The site on this bacterial YbhB/YbcL family Raf kinase inhibitor-like protein poses a mixed chemical problem. It consists mostly of loops, in which aromatic and other nonpolar groups lie among charged side chains and backbone hydrogen-bonding groups. A binder has to cover the former while accommodating the latter.

Target sequence: MKLYLLPTLSLAALFSSNVFALDVRFANDTWNGVKIPEGQQCQKFGGNNPATPKWLVSDIPAGSDSILFEYSDRDSEKMNNGGHGRIQYRLDATDQPLEIPSVPGHSFDLPQGFSLVEAHRSPGWDKAGAYMPPCSGGKGHAYYVTVKTLQGDKVTAETVIELGTY

The starting binder is a 78-residue minibinder with two helices joined by a loop.

Starting sequence: LSIEEQLQLVEMMIQQLERFNDDFLPEVDRRRAENGQEDDPLGELTEEGQRAFAILREVEQMLIFLHELKRELREQQQ

Backbone model:
Amino acid sequence: MKLYLLPTLSLAALFSSNVFALDVRFANDTWNGVKIPEGQQCQKFGGNNPATPKWLVSDIPAGSDSILFEYSDRDSEKMNNGGHGRIQYRLDATDQPLEIPSVPGHSFDLPQGFSLVEAHRSPGWDKAGAYMPPCSGGKGHAYYVTVKTLQGDKVTAETVIELGTY
Amino acid sequence: LSIEEQLQLVEMMIQQLERFNDDFLPEVDRRRAENGQEDDPLGELTEEGQRAFAILREVEQMLIFLHELKRELREQQQ
């Protein structure tokens, strides 16, 4: 009986070694994943210094050197898949949970540690910047972020966080 | 020019381009409203709209470049 269990354990070990669950949470209760916080919409629709959430990130795979944040509108073909901005954060520290600062909307002046991968895809809709805040005009679009940890160009982990509707 | 003087010029250019954008966006929105283009919010289907879009893209690319240059110049001060 014990010898017949070893092959089963080895098979389970192979499957269990495939995936690290990247953990990404809002650093404060302002963001709830259900509704975009009042004032976090774009400037065009009366936003008040809108910015990305501050994040708490943990379970980052060893050897990762950056985190890529891809902000998206699920209900817009043009603005989906990173269309609200793709912004990368350099990993210099090993401490976890790692706190990631907010990135201001409507600006190309990124906080320290950030670099721009791709600006938002809607020039002329509102004041330009690296990050476009939710800008549907309150039509109930679902906003989300794809968070990817990277080693060079290789994705080491990935998760999706719902930002809420606007 | 010194690093400090180059930074001052870059910051002035950023400010001027942002002022241009702030002044130009309301004009683009006014033209959209006059044309009644609900299905084309950026005016991409018209020649006038495509020209306005191209101007805004160029200004955006200049702002991206200037912010990168500002970061590089600040690093040289370190």
């Amino acid at each position: 009986m014990k010898l017949y269990l070893l092959p089963t354990l080895s098979l389970a070990a192979l499957f269990s070694s495939n995936v690290f669950a990247l953990d990404v949470r809002f650093a404060n209760d302002t963001w709830n994943g259900v509704k975009i916080p009042e004032g976090q919409q774009c400037q065009k629709f009366g936003g008040n210094n809108p910015a990305t959430p501050k994040w708490l990130v943990s379970d980052i795979p060893a050897g990762s050197d950056s985190i890529l944040f891809e902000y998206s509108d699920r209900d817009s073909e043009k603005m989906n898949n990173g269309g609200h901005g793709r912004i990368q954060y350099r990993l210099d520290a090993t401490d976890q949970p790692l706190e990631i600062p907010s990135v201001p909307g409507h600006s190309f002046d990124l906080p320290q540690g950030f670099s721009l991968v791709e600006a938002h895809r809607s020039p002329g809709w509102d004041k330009a910047g690296a990050y476009m805040p939710p800008c549907s005009g309150g039509k109930g679009h679902a906003y989300y972020v794809t968070v990817k940890t990277l080693q060079g160009d290789k994705v080491t982990a990935e998760t999706v966080i719902e930002l809420g509707t606007y | 020019l010194s690093i400090e003087e180059q930074l001052q010029l870059v910051e002035m250019m950023i400010q001027q381009l942002e002022r241009f954008n702030d002044d130009f966006l309301p004009e683009v929105d006014r033209r959209r409203a006059e044309n009644g283009q609900e299905d084309d919010p950026l005016g991409e289907l018209t020649e006038e709209g495509q020209r306005a879009f191209a101007i805004l893209r160029e200004v955006e690319q200049m702002l991206i470049f200037l912010h990168e240059l500002k970061r590089e110049l600040r690093e040289q001060q370190q």

All structures and binding outcomes here come from computation, and none is measured. Each design edits the baseline, the best binder so far, and is compared with it. Residues belong to the binder unless marked as the target's.

## Design 1

With L25->I in helix 1 and L42->M in the loop, predicted binding holds steady. I25 keeps leucine's contacts with target D126 and K127 but loses target G124, while residue 42 moves from target W125 to target K78. Both side chains stay nonpolar, which may explain the tolerance. Neither edit is kept.

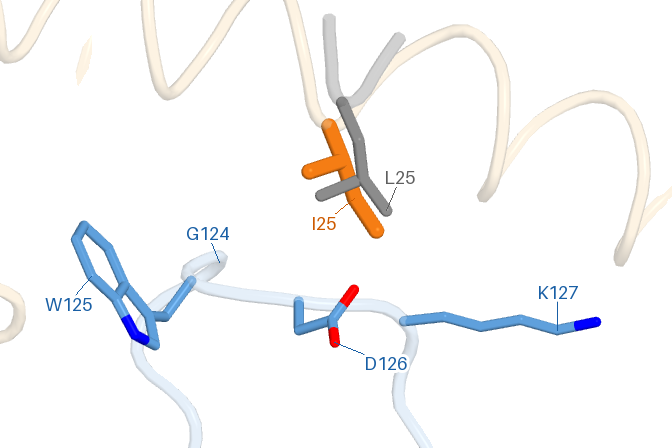
L25->I beside target G124, W125, D126 and K127, with the old side chain in gray, the new one in orange and target residues in blue. The close-ups each come from a single predicted structure, whose polar contacts are dashed; the discussion ignores those that don't recur across predictions.

## Design 2

Predicted affinity following R57->K in helix 2 increases relative to the baseline. Arginine and lysine are both positive and both only graze target P123, so the contacts do not explain the gain. This design becomes the baseline.

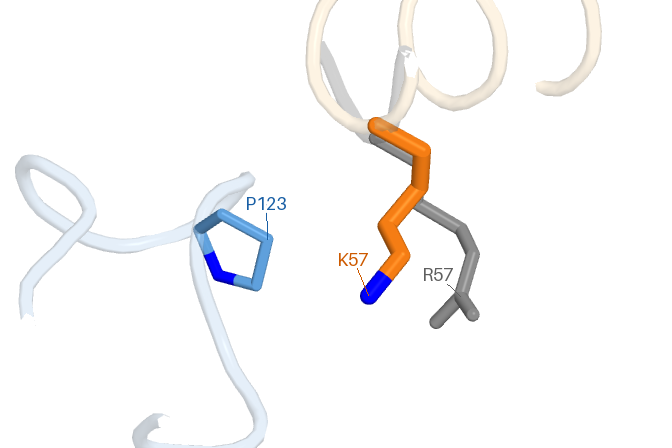
R57->K near target P123.

## Design 3

According to the prediction, E60->V and H67->R in helix 2 make the binder worse at holding the target. Both positions still lie against target F108, and R67 adds a salt bridge to its existing contact with target D109. However, the binder shifts, breaking the salt bridges from E18 to target K127 and from D29 to target K44. The new ion pair apparently does not compensate, and the edits are discarded.

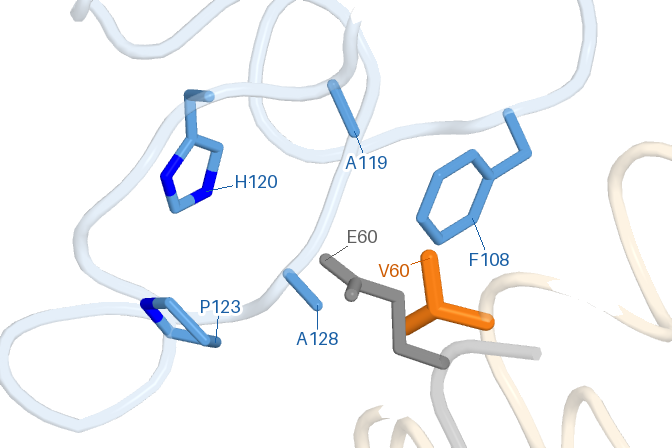
E60->V with target F108, A119, H120, P123 and A128.

## Design 4

For L42->K in the loop and I64->M in helix 2, modelled binding deteriorates. L42 lightly touches target K78, S122 and W125, whereas K42 finds no stable partner, perhaps because target K78 repels it. M64 covers target F108 and L116 as isoleucine does. Either edit could be responsible, and both are dropped.

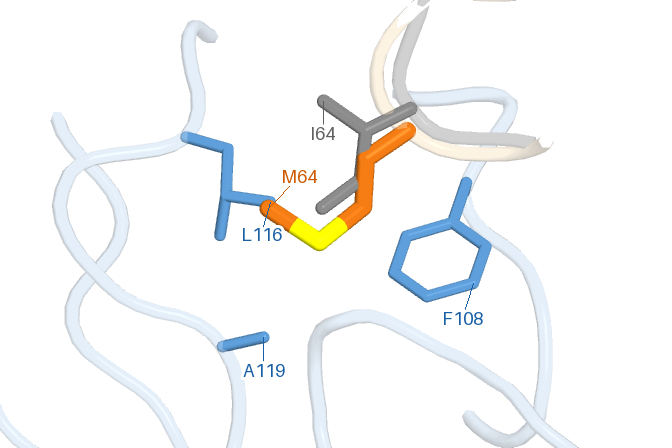
I64->M with target F108, L116 and A119.

## Design 5

Computed affinity after F53->V and L63->F in helix 2 falls sharply. F53 rests on target P123, which the smaller valine hardly reaches, while residue 63 stays on target F108. Aromatic rings stack well on proline, so losing this one is a plausible cause, although the edits are not separated. The baseline stands.

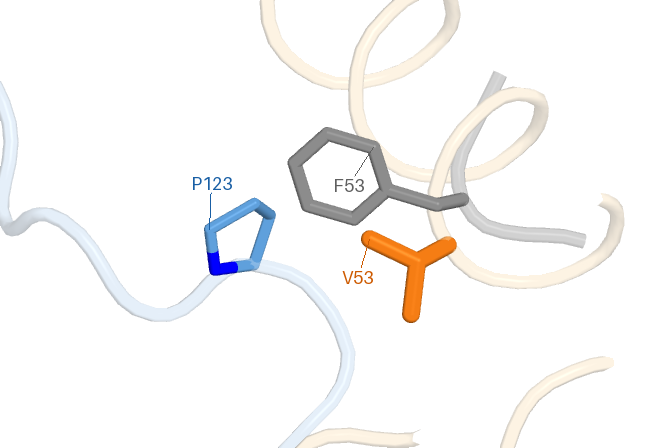
F53->V near target P123.

## Design 6

The prediction is that L42->M in the loop and L63->M in helix 2 leave the binder no better or worse at holding the target. M42 settles against target K78 and R121, replacing leucine's glancing contacts, and M63 stays on target F108. Flexible, nonpolar methionine seems an adequate substitute for leucine, but neither edit is carried forward.

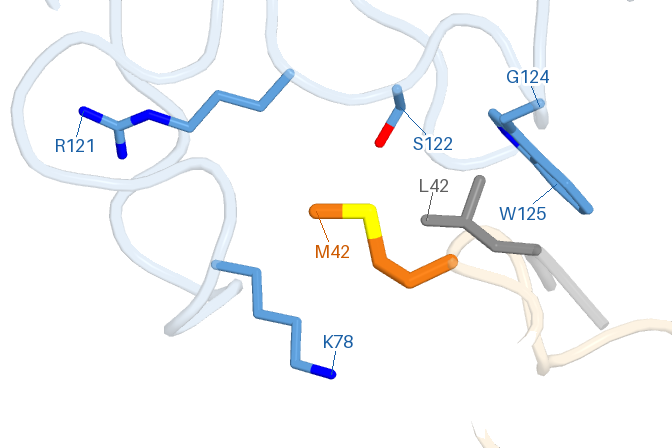
L42->M with target K78, R121, S122, G124 and W125.

## Design 7

With P41->L in the loop and R71->K in helix 2, predicted binding improves. L41 retains proline's contact with target W125 and adds a backbone hydrogen bond to target S122. K71 brushes target F114, where arginine has no lasting contact. Elsewhere, L42 meets target S122, E44 pairs with target K78 and K57 closes onto target P123. Removing proline frees an amide NH and loosens the backbone, which may help the loop settle, though the credit cannot be divided. Both edits enter the baseline.

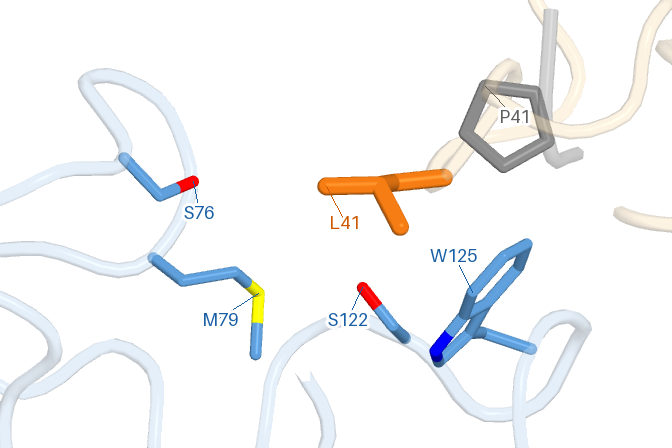
P41->L with target S76, M79, S122 and W125.

## Design 8

Predicted affinity following L56->F in helix 2 decreases. The ring extends leucine's contact with target P123 to target G124, while E18 loses its salt bridge to target K127. In this baseline, the added packing may not offset that loss. The edit is not retained.

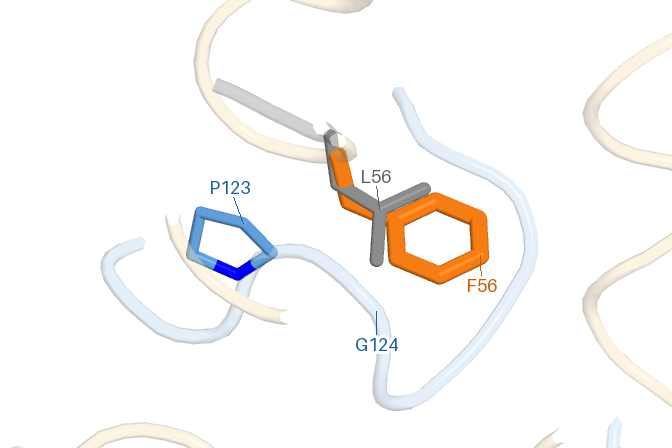
L56->F beside target P123 and G124.

## Design 9

N21->Y in helix 1 and L42->I in the loop are predicted to weaken the binder's hold. N21 has no steady partner, whereas Y21 lies against target K127 and A128 and hydrogen-bonds to the backbone of target G124. D22 replaces E18 as the partner of target K127. I42 keeps leucine's contacts with target K78, R121 and S122 and adds a backbone hydrogen bond to that lysine. These added contacts do not explain the decline, and the baseline is unchanged.

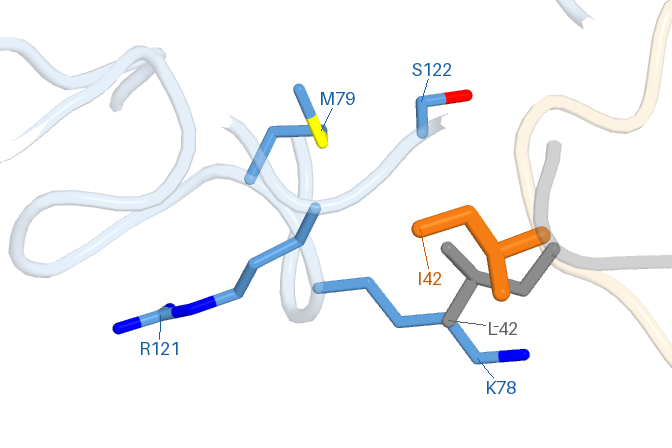
L42->I with target K78, M79, R121 and S122.

## Design 10

For the loop edit L42->I alone, modelled binding deteriorates. Isoleucine keeps target K78 but gives up target R121 and S122, and K57 leaves target P123. Branching next to the backbone may suit this position less well than the shape of leucine or methionine, and could also account for design 9. L42 stays.

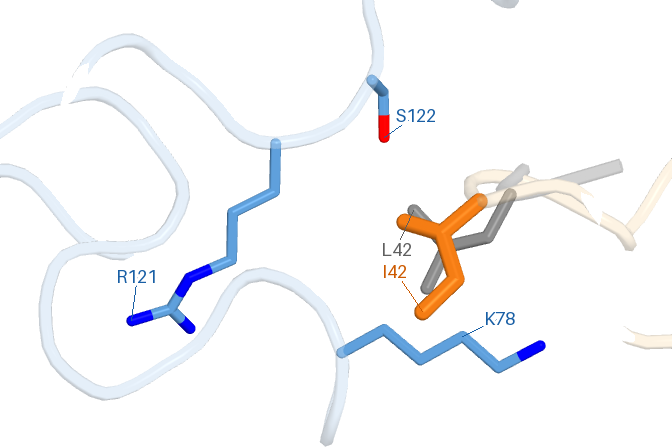
L42->I with target K78, R121 and S122.

## Design 11

Computed affinity after N21->Y in helix 1 and L56->F in helix 2 rises. Unlike asparagine, Y21 hydrogen-bonds to the backbone of target G124 and D126 and rests on target K127 and A128. F56 spans target P123 and G124, where leucine reaches only the proline. D22 takes over target K127 from E18, and E60 gains a hydrogen bond to target H120, although L41 loses its own to target S122.

This design differs from design 8 only by Y21, so tyrosine turns that predicted loss into a gain, probably by anchoring the same target loop that F56 covers. Both edits join the baseline.

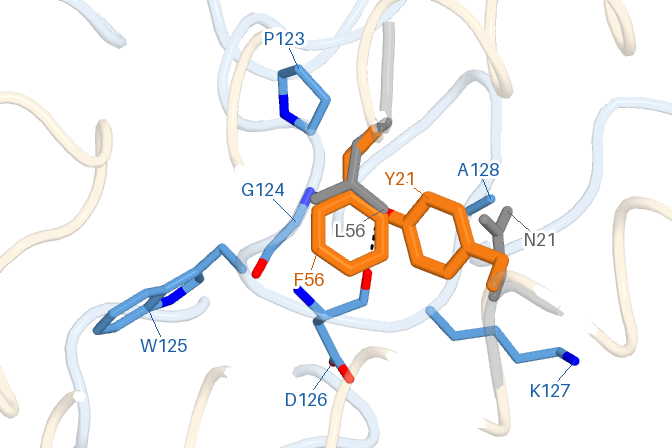
N21->Y and L56->F with target P123, G124, W125, D126, K127 and A128.

## Design 12

According to the prediction, E38->D in the loop and F56->L in helix 2 make the binder much worse at holding the target. Residue 38 remains marginal to target W125, but L56 loses target P123 and only skims target G124. Y21 no longer bonds to target D126, and E60 leaves target H120 and P123. This suggests that F56 supports its neighbors once Y21 is present, although D38 may contribute. Both edits are rejected.

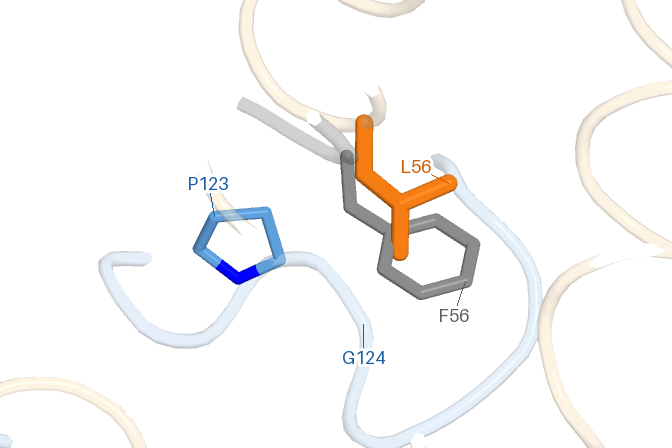
F56->L near target P123 and G124.

## Design 13

With D40->E in the loop, predicted binding holds steady. Both acids make only slight contact with target W125, while nearby L42 exchanges target K78 for target G124. Keeping the charge at a peripheral position seems to matter little, and the baseline retains D40.

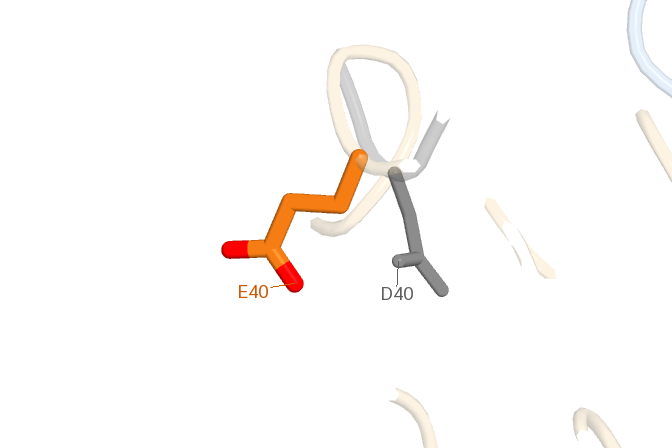
D40->E, with no target residue close enough to be drawn.

## Design 14

Predicted affinity following R32->M in helix 1 and L63->N in helix 2 decreases steeply. M32 still touches target W125 and removes a positive charge near target K44, but cannot make arginine's hydrogen bond to the backbone of target G124. N63 puts a polar amide against target F108 in place of leucine. Y21 also loses its backbone hydrogen bonds. Either edit could plausibly do the damage, and neither is kept.

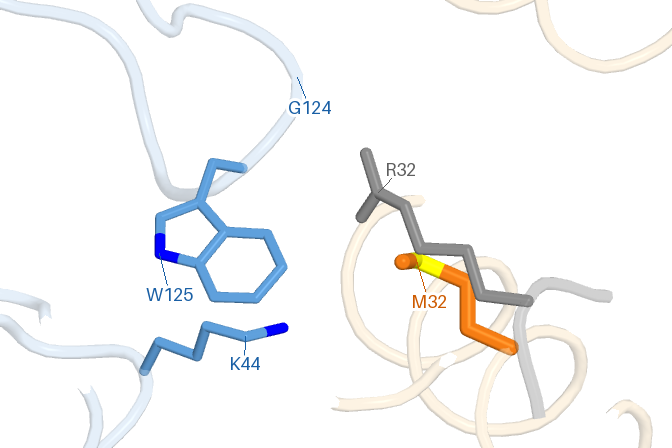
R32->M with target K44, G124 and W125.

## Design 15

For E38->R in the loop and I64->W in helix 2, modelled binding deteriorates greatly. The binder adopts a different pose. Residue 38 trades a faint contact with target W125 for a salt bridge to target E77, and residue 64 moves from target F108 and L116 to target L110, S115 and L116. Tryptophan's bulk or the reversed charge may drive the rearrangement. The baseline stands.

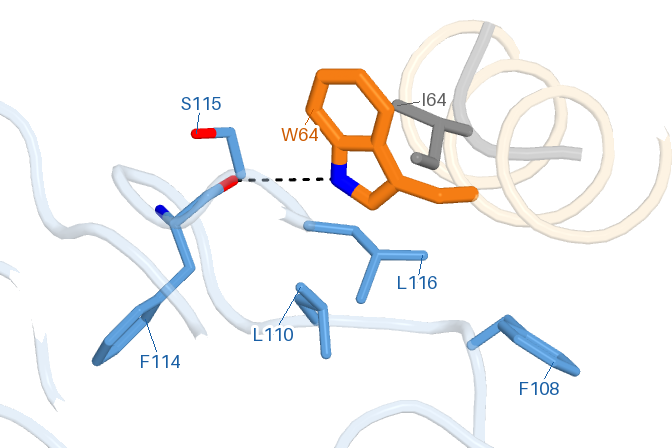
I64->W with target F108, L110, F114, S115 and L116, the old binder laid onto the new pose.

## Design 16

Computed affinity after Y21->D in helix 1 falls sharply. Aspartate loses tyrosine's hydrogen bonds to target G124 and D126 and scarcely reaches target K127 and A128. E60 also disengages from target H120 and P123. Like the original asparagine, aspartate is probably too short, even with a charge that complements the lysine. Y21 stays.

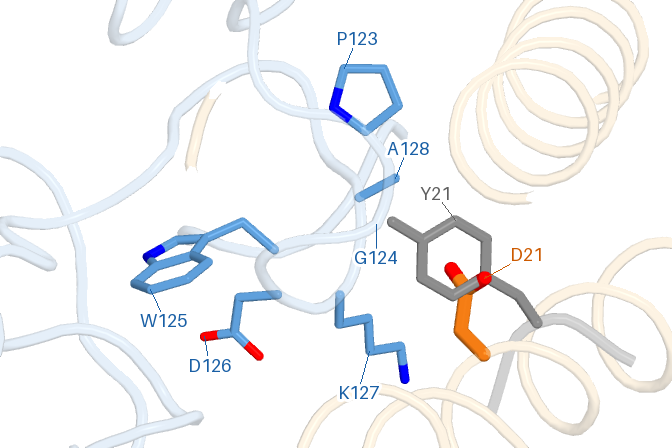
Y21->D with target P123, G124, W125, D126, K127 and A128.

## What the target favors

The best binder overall is design 11, carrying N21->Y, P41->L, L56->F, R57->K and R71->K. It is predicted to bind far better than the starting binder, with a confidently modelled interface.

Final sequence: LSIEEQLQLVEMMIQQLERFYDDFLPEVDRRRAENGQEDDLLGELTEEGQRAFAIFKEVEQMLIFLHELKKELREQQQ

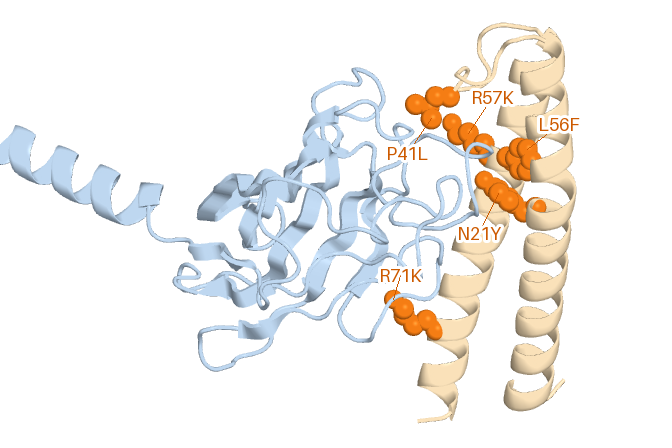
The final complex, with the target in pale blue, the binder in pale orange and side chains that differ from the start as orange spheres.

The predictions favor a binder that surrounds the target loop from P123 to A128. They favor tyrosine at 21, combining a ring with hydrogen bonds to the backbone, together with phenylalanine at 56, which is unfavorable without it. F53 and K57 also lie against target P123, R32 bonds to target G124, and L41 covers target M79, S122 and W125. Position 42 suits leucine and appears to tolerate methionine.

At target F108 and L116, the favored designs have medium-sized nonpolar side chains at 63 and 64. Polar contacts complete the interface: D22, D29, D39 and E44 pair with target K127, K44, K139 and K78, respectively, K70 pairs with target D109, E60 bonds to target H120, and K71 bonds to the backbone of target F114. Most of these are not tested individually.

The predictions argue most directly against aspartate at 21 and isoleucine at 42. Paired edits also suggest avoiding lysine at 42, smaller side chains at 53 or at 56 once Y21 is present, loss of R32 or E60, a polar residue at 63, and bulky rings at 63 or 64.